The target is a PadR family transcriptional regulator from Bacillaceae.

Target sequence: MDRELLKGSIEILLLSLLVEGDCYGYEMTKKLRILSEDAYHMNEGTLYPALKRLENKECVTSYWSQQPDGTRRKYYSITETGHKLLSEKLKNWKQINELIDRTLGGLA

Starting nanobody, numbered sequentially along the chain: QLQLVESGGGLVQAGGSMRLSCAASGTLSVGYWGWHRQAPGKQRELVAKIIGDVTFYDDSVKGRFTISRDNTKNTVYLQMNSLKVEDTAVYYCAARFARPGSRLYWGQGTQVTVSS

Structure prediction before any mutation:
């Protein structure tokens, strides 16, 4: 997976994972690994700073939840602002894809 | 508190069309809508989803199905055209409030049967 292309999409990837339900950090990286067919392994040094930036933008919030085994996990939840940001980024992403298609002569 | 009520299912001949509706009770803003389906003996699978006004579709339904929403009615629709026998399934709407901490809610499902 091309890292330079992914840098611009990290926030959209994380917000899209949260759209159907709250997740904790390892769960998010696990889902990305599975969805990319093992092609993308986001490390903690990428994940948590990105979540912090989203939290600073008020696009996610976090809370602690106690697990059945007694440990605690920090869950992240998408906010209304986060839904709006995700929608805007998805529109832009689709526009870029359409432009690329037109530049290639609409082949795909 | 969130209740989802699907409607619009039934029997249709192959090549035909059908529109499903799913209304959420109350006035809470919905951040995510999805349509899923489950054919007999198979796992439930995503068919379409809408986030804001951006839509996504499973490859098996692209070009035939259209998801849309009406925020004034807190309702999501699935327009299904060019129906095939393999589209036969129970269709479920799924929704999540835009507010943080909301869980994913499911409708009770509506049967769609496509006959040849």
């Amino acid at each position: 997976m091309d890292r330079e292309l992914l840098k611009g999409s990290i926030e959209i990837l994380l917000l899209s994972l949260l759209v159907e339900g709250d997740c904790y950090g390892y769960e998010m990286t696990k889902k990305l690994r599975i969805l990319s067919e093992d092609a993308y392994h986001m490390n903690e040094g990428t994940l948590y700073p990105a979540l912090k930036r989203l939290e600073n933008k008020e696009c996610v919030t976090s809370y602690w939840s106690q697990q059945p085994d007694g440990t605690r996990r920090k869950y992240y939840s998408i906010t209304e602002t986060g839904h709006k940001l995700l929608s805007e980024k998805l529109k832009n992403w689709k526009q870029i894809n359409e432009l690329i298609d037109r530049t290639l002569g609409g082949l795909a | 508190q969130l209740q989802l009520v699907e409607s619009g299912g039934g029997l249709v001949q192959a090549g035909g069309s059908m529109r499903l509706s799913c209304a959420a009770s109350g006035t809470l803003s919905v951040g995510y809508w999805g349509w899923h389906r489950q054919a007999p003996g198979k796992q439930r699978e995503l068919v379409a989803k809408i986030i804001g006004d951006v839509t996504f579709y499973d490859d098996s339904v692209k070009g035939r199905f259209t998801i849309s929403r009406d925020n004034t009615k807190n309702t999501v629709y699935l327009q299904m055209n060019s129906l095939k026998v393999e589209d036969t399934a129970v269709y479920y709407c799924a929704a999540r409030f835009a507010r943080p901490g909301s869980r994913l809610y499911w409708g009770q499902g509506t049967q769609v049967t496509v006959s040849s």

All structures and effects on binding are computed estimates that have not been tested experimentally.

## Round 1: Phe56Pro

With Phe56Pro in the binder's CDR2 loop, predicted binding is weaker. Phenylalanine rests against the target's helical Leu90 and Lys94, whereas proline makes no lasting contact. Binder Val54 also loses packing, and a new salt bridge from binder Lys49 to target Glu20 apparently cannot compensate. The starting design remains the running best.

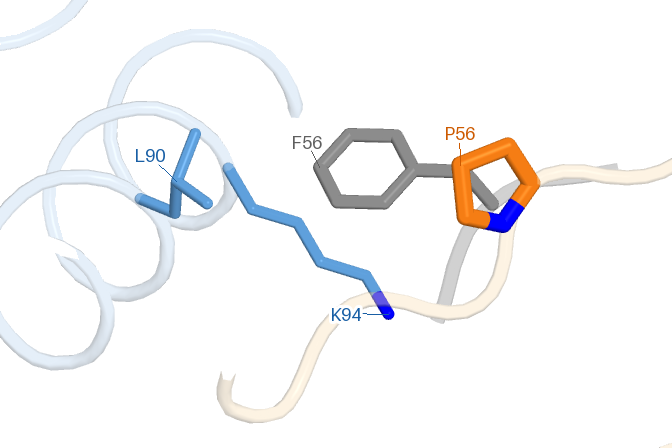
Phe56Pro beside target Leu90 and Lys94, with the old side chain gray, the new one orange and target residues blue. In every panel, a dashed line is a polar contact in that particular model; the discussion ignores those that don't recur across predictions.

## Round 2: Gly52Trp, Ala98Pro

Gly52Trp in CDR2 and Ala98Pro in CDR3 come out ahead in the prediction and are carried forward. Gly52 only grazes target Ser87, while tryptophan spreads across target Glu80, His83 and Lys84. Pro98, lacking an amide hydrogen, loses a backbone hydrogen bond to target Glu80 but packs against it and Thr79. Added buried surface may explain the gain, though neither mutation is tested alone.

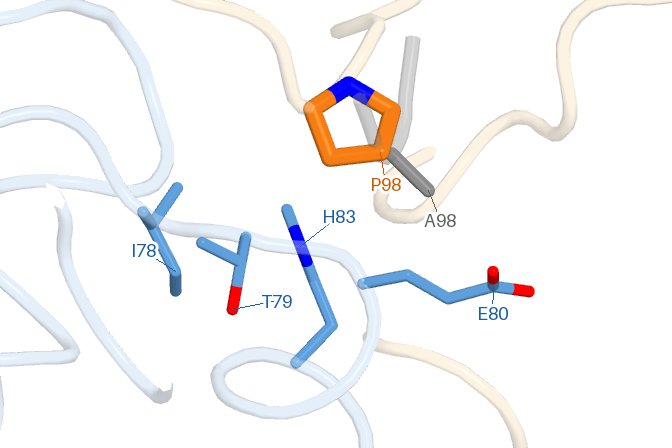
Ala98Pro with target Ile78, Thr79, Glu80 and His83.

## Round 3: Gly31Ser

Gly31Ser in CDR1 makes computed binding go down and is dropped. Serine packs against and hydrogen-bonds to target His83, which glycine hardly reaches. However, binder Ser29 loses its hydrogen bond to target Glu80, so the exchange may cost more than it returns.

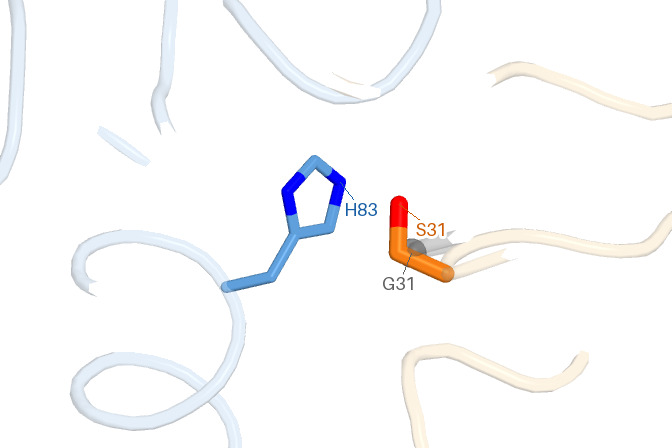
Gly31Ser beside target His83.

## Round 4: Gly101Thr, Ser102Tyr

The CDR3 pair Gly101Thr and Ser102Tyr falls far behind in the prediction. In the running best, the Gly101 backbone hydrogen-bonds to target Asp22 and Tyr63, and Ser102 brushes target Gly21 and Asp22. The variant cannot be placed reliably, perhaps because larger side chains crowd this close approach.

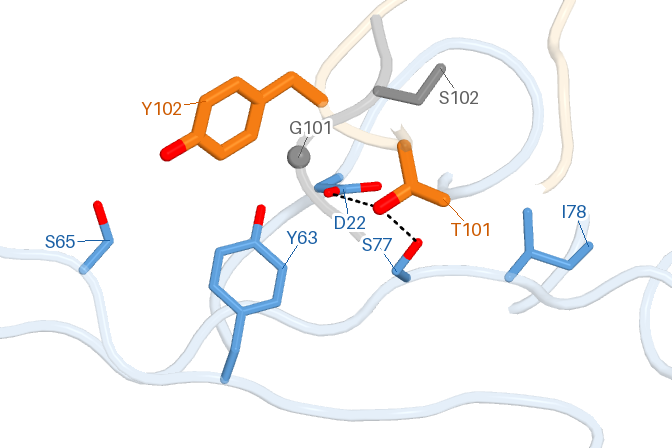
Gly101Thr and Ser102Tyr near target Asp22, Tyr63 and Ser77.

## Round 5: Ser102Tyr

Ser102Tyr alone is predicted to bind far more weakly, again with no dependable binding geometry. Tyrosine is therefore sufficient for the loss, possibly because its ring cannot fit where serine skims the target loop. The effect of Gly101Thr stays unknown.

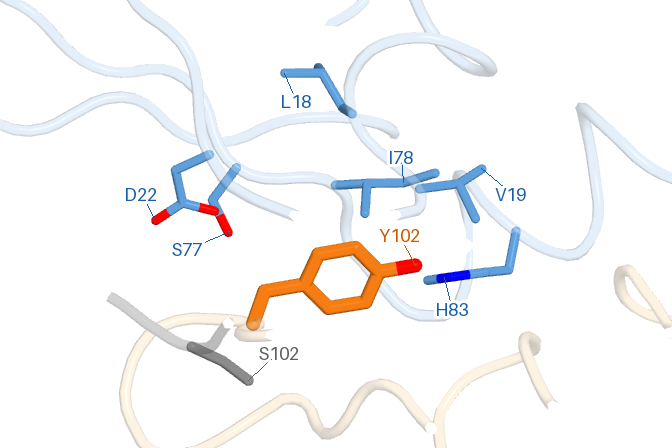
Ser102Tyr laid onto the earlier design's pose, near target Leu18, Val19 and Asp22.

## Round 6: Ile51His, Phe56Trp, Pro98His

With Ile51His, Phe56Trp and Pro98His, the modelled interface deteriorates sharply. The original residues pack against target Leu86, Leu90 and the Thr79–Glu80 pair, respectively, and the new contacts are unresolved. Polar histidine may suit the hydrophobic site of Ile51 poorly, but the three effects cannot be separated.

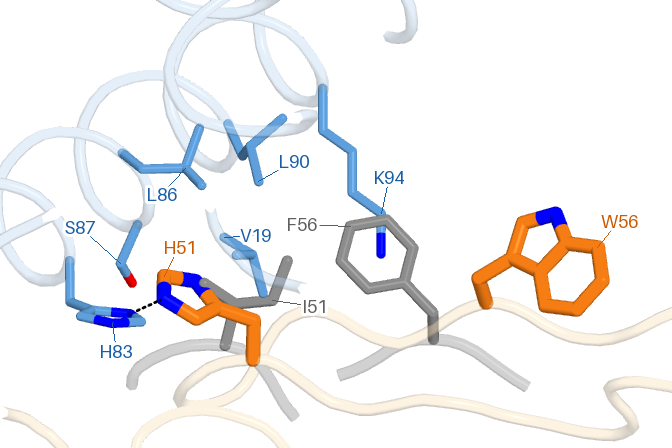
Ile51His and Phe56Trp near target Val19, Leu86 and Leu90.

## Round 7: Asp53Phe, Thr55Ala

Asp53Phe and Thr55Ala in CDR2 send computed binding steeply down, leaving no trustworthy complex. Asp53 forms a salt bridge with target Lys91, and the Thr55 backbone hydrogen-bonds to target Lys94. Alanine keeps that backbone, so the lost charge is a plausible but unproven cause.

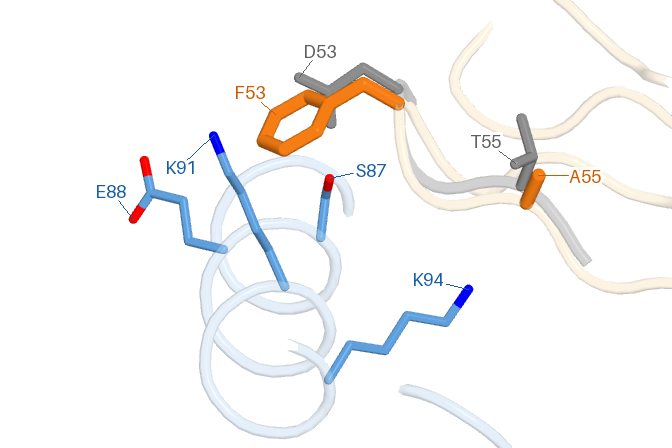
Asp53Phe and Thr55Ala with target Ser87, Glu88, Lys91 and Lys94.

## Round 8: Phe56Gly, Arg103Ser

Combining Phe56Gly with Arg103Ser in CDR3 leaves predicted binding much weaker. Phe56 leans on target Leu90, while Arg103 scarcely meets target Glu20. Glycine removes the ring and may loosen the backbone, but the variant's placement is uncertain and either mutation could contribute.

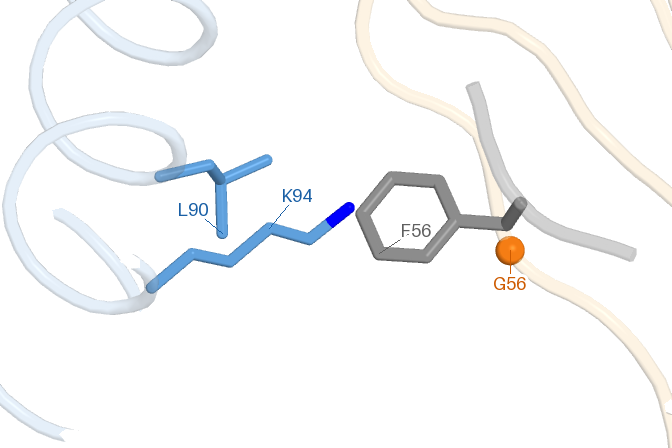
Phe56Gly beside target Leu90 and Lys94.

## Round 9: Gly31His

Gly31His leaves predicted binding about level and is not kept. Histidine reaches further than glycine, packing against target Glu80 and His83 and hydrogen-bonding to Glu80. Binder Ser29 loses its own bond to that glutamate, so one donor may simply replace another.

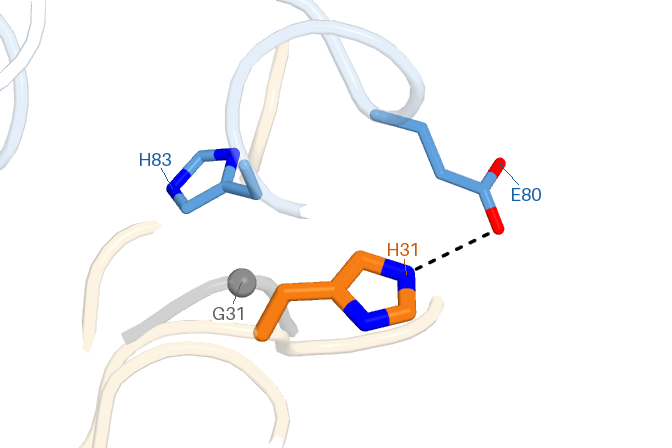
Gly31His with target Glu80 and His83.

## Round 10: Leu104Thr

Leu104Thr in CDR3 comes out far behind in the prediction. Leucine lies against target Glu20, whereas the threonine variant finds no convincing position on the target. A shorter, polar, β-branched side chain might disturb both that packing and the loop's shape.

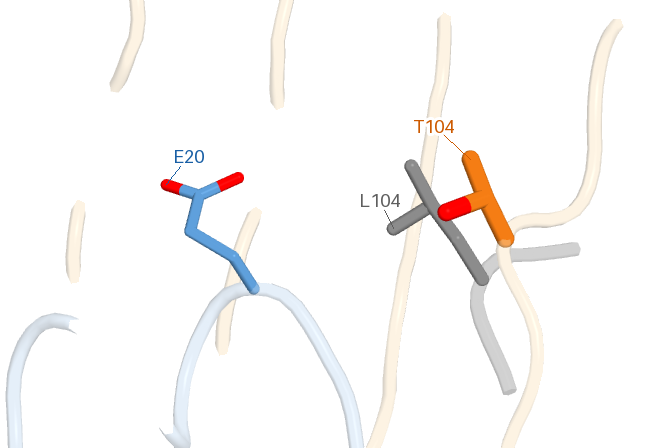
Leu104Thr beside target Glu20.

## Round 11: Gly31Glu, Arg103Lys

After Gly31Glu and Arg103Lys, computed binding drops heavily. Both original residues make only marginal contact, and the variant's contacts cannot be assigned. Glutamate would bring a negative charge near target Glu80, making repulsion one possibility.

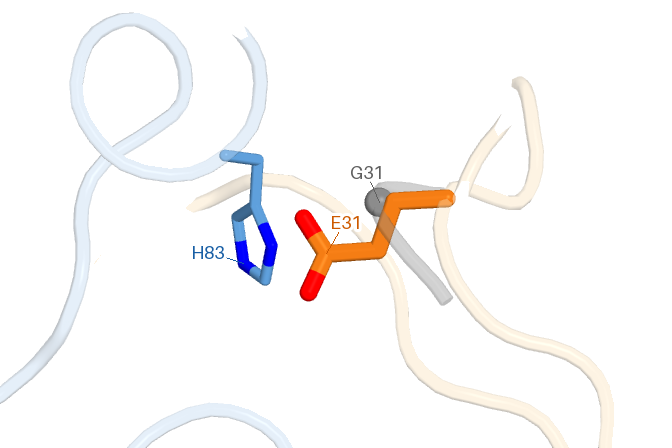
Gly31Glu beside target His83.

## Round 12: Pro98Ser, Leu104Ala

The variant with Pro98Ser and Leu104Ala is predicted to bind more weakly. Ser98 restores the backbone hydrogen bond to target Glu80, but Ala104 no longer reaches target Glu20, and binder Ser29 and Arg99 lose hydrogen bonds. The setback is milder than with Leu104Thr, suggesting that lost leucine packing does not fully explain that result.

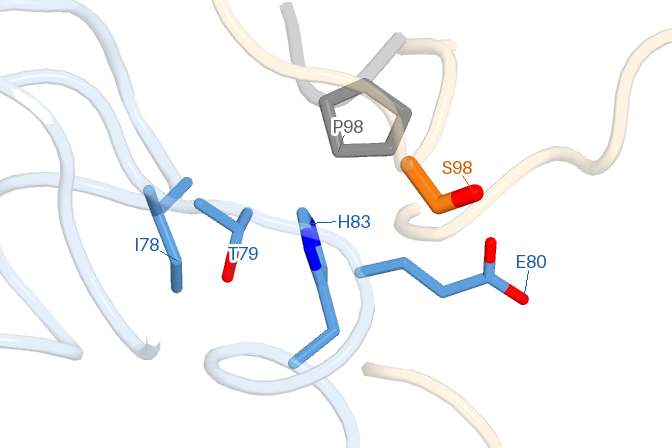
Pro98Ser with target Ile78, Thr79, Glu80 and His83.

## Round 13: Arg103Lys

With Arg103Lys alone, computed binding is essentially unchanged, so the round 2 design remains the running best. Arginine only brushes target Glu20, and lysine has no regular partner. This tolerance points to Gly31Glu as the likely cause of the loss in round 11.

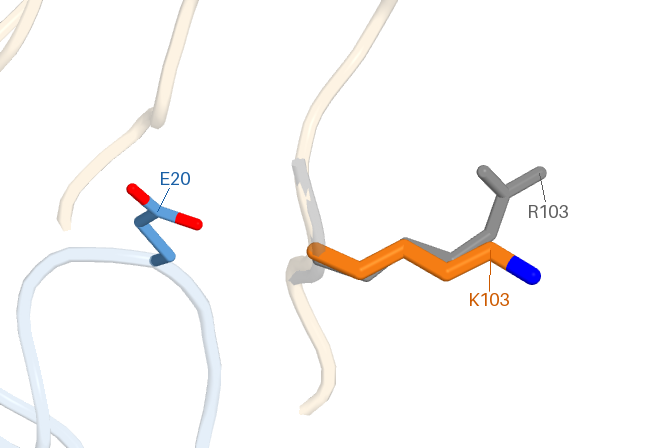
Arg103Lys near target Glu20.

## Round 14: Val54Tyr

Val54Tyr in CDR2 improves the modelled interface and joins the running best. Like valine, tyrosine packs against target Ser87, Leu90 and Lys91, and here its backbone also hydrogen-bonds to Ser87. The broad ring may cover this helix more fully, even as binder Phe56 loses contact with target Leu90.

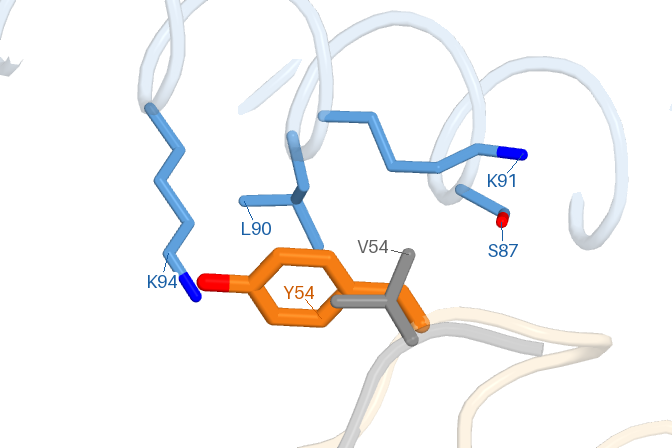
Val54Tyr with target Ser87, Leu90, Lys91 and Lys94.

## Round 15: Leu28Gly, Val30Ile

Leu28Gly and Val30Ile in CDR1 roughly tie with the running best in the prediction and are set aside. Neither position holds a steady contact before or after. Binder Trp52 and Pro98 gain packing against target His83, without evident benefit.

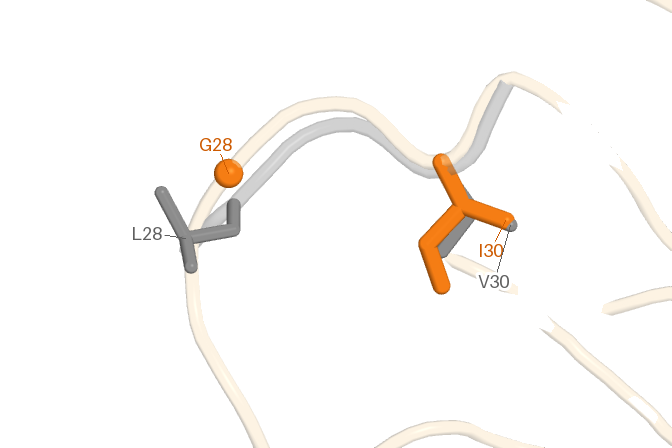
Leu28Gly and Val30Ile, with no target residue close enough to draw.

## Round 16: Ser29His, Gly31Ser, Phe56Leu

With Ser29His, Gly31Ser and Phe56Leu, predicted binding is stronger, and all three are carried forward. His29 keeps the hydrogen bond to target Glu80 while Ser31 adds one to target His83. Position 56 stays out of contact, and binder Lys49 gains a salt bridge to target Glu20. Unlike in round 3, both CDR1 bonds coexist, perhaps thanks to histidine's longer reach, although no single mutation can be credited.

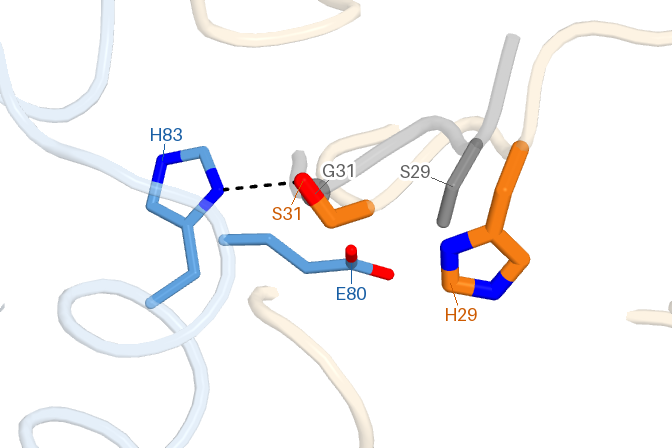
Ser29His and Gly31Ser with target Glu80 and His83.

## Round 17: Ser31Gly, Trp52Asn

Ser31Gly together with Trp52Asn lowers computed binding. Glycine gives up the hydrogen bond to target His83. Asparagine touches target Lys84 and Ser87 but lacks tryptophan's contact with Glu80. Either loss could matter, and neither mutation is kept.

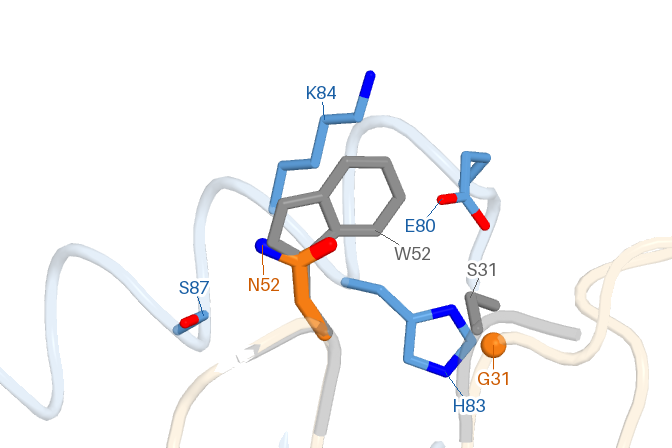
Ser31Gly and Trp52Asn with target Glu80, His83, Lys84 and Ser87.

## Round 18: Tyr54Arg

Tyr54Arg makes predicted binding far weaker, with no reliable arrangement of the complex. Valine and tyrosine both offer uncharged surface to target Leu90 and Lys91. Arginine's positive charge is probably unwelcome beside target Lys91 and Lys94.

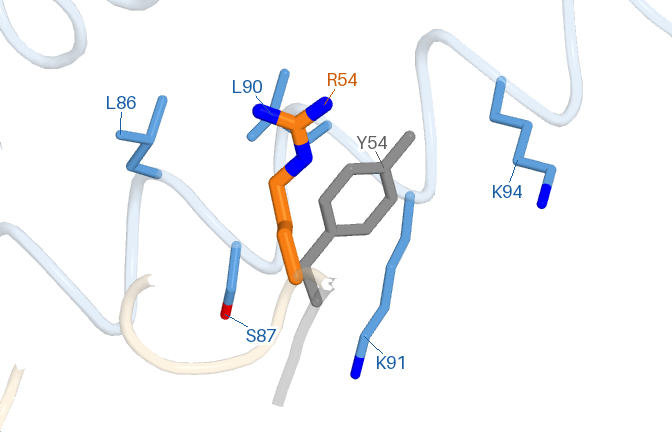
Tyr54Arg laid onto the earlier design's pose, near target Leu90, Lys91 and Lys94.

## What the predictions favor

The overall best is the round 16 design, carrying Ser29His, Gly31Ser, Gly52Trp, Val54Tyr, Phe56Leu and Ala98Pro. It is predicted to bind far more tightly than the start, with moderate confidence in its modelled interface.

Final sequence: QLQLVESGGGLVQAGGSMRLSCAASGTLHVSYWGWHRQAPGKQRELVAKIIWDYTLYDDSVKGRFTISRDNTKNTVYLQMNSLKVEDTAVYYCAARFPRPGSRLYWGQGTQVTVSS

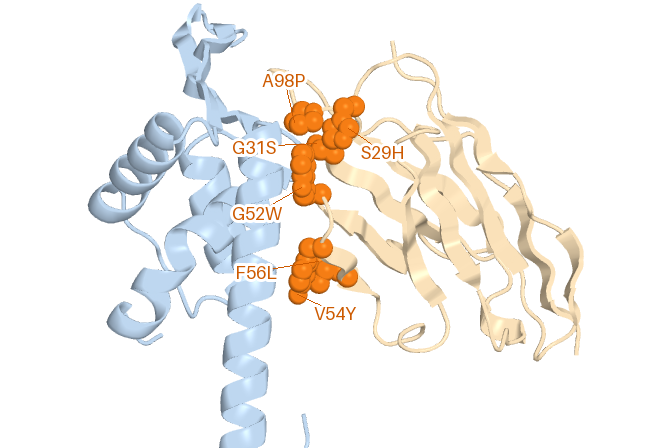
The final complex, with the target pale blue, the binder pale orange and side chains that differ from the start as orange spheres.

Against the target helix from Glu80 to Lys94, the predictions favor broad packing from CDR2: hydrophobic Ile51 and aromatic Trp52 and Tyr54, with acidic Asp53 paired to target Lys91. In CDR1, they favor His29 and Ser31 together, hydrogen-bonded to target Glu80 and His83.

Around target Glu20 to Asp22, the favored design uses binder Lys49 and Arg96 for salt bridges, and Tyr32 and Leu104 for packing. Binder Pro98 packs along target Ile78 to Glu80, while the backbones of binder Arg99 and Gly101 supply hydrogen bonds. Many of these roles rest on modelled contacts rather than isolated mutations.

The predictions disfavor a bulky ring at binder position 102, threonine at 104, proline at 56, positive charge at 54 and probably negative charge at 31. They also caution against gaining one hydrogen bond at the expense of a neighboring one.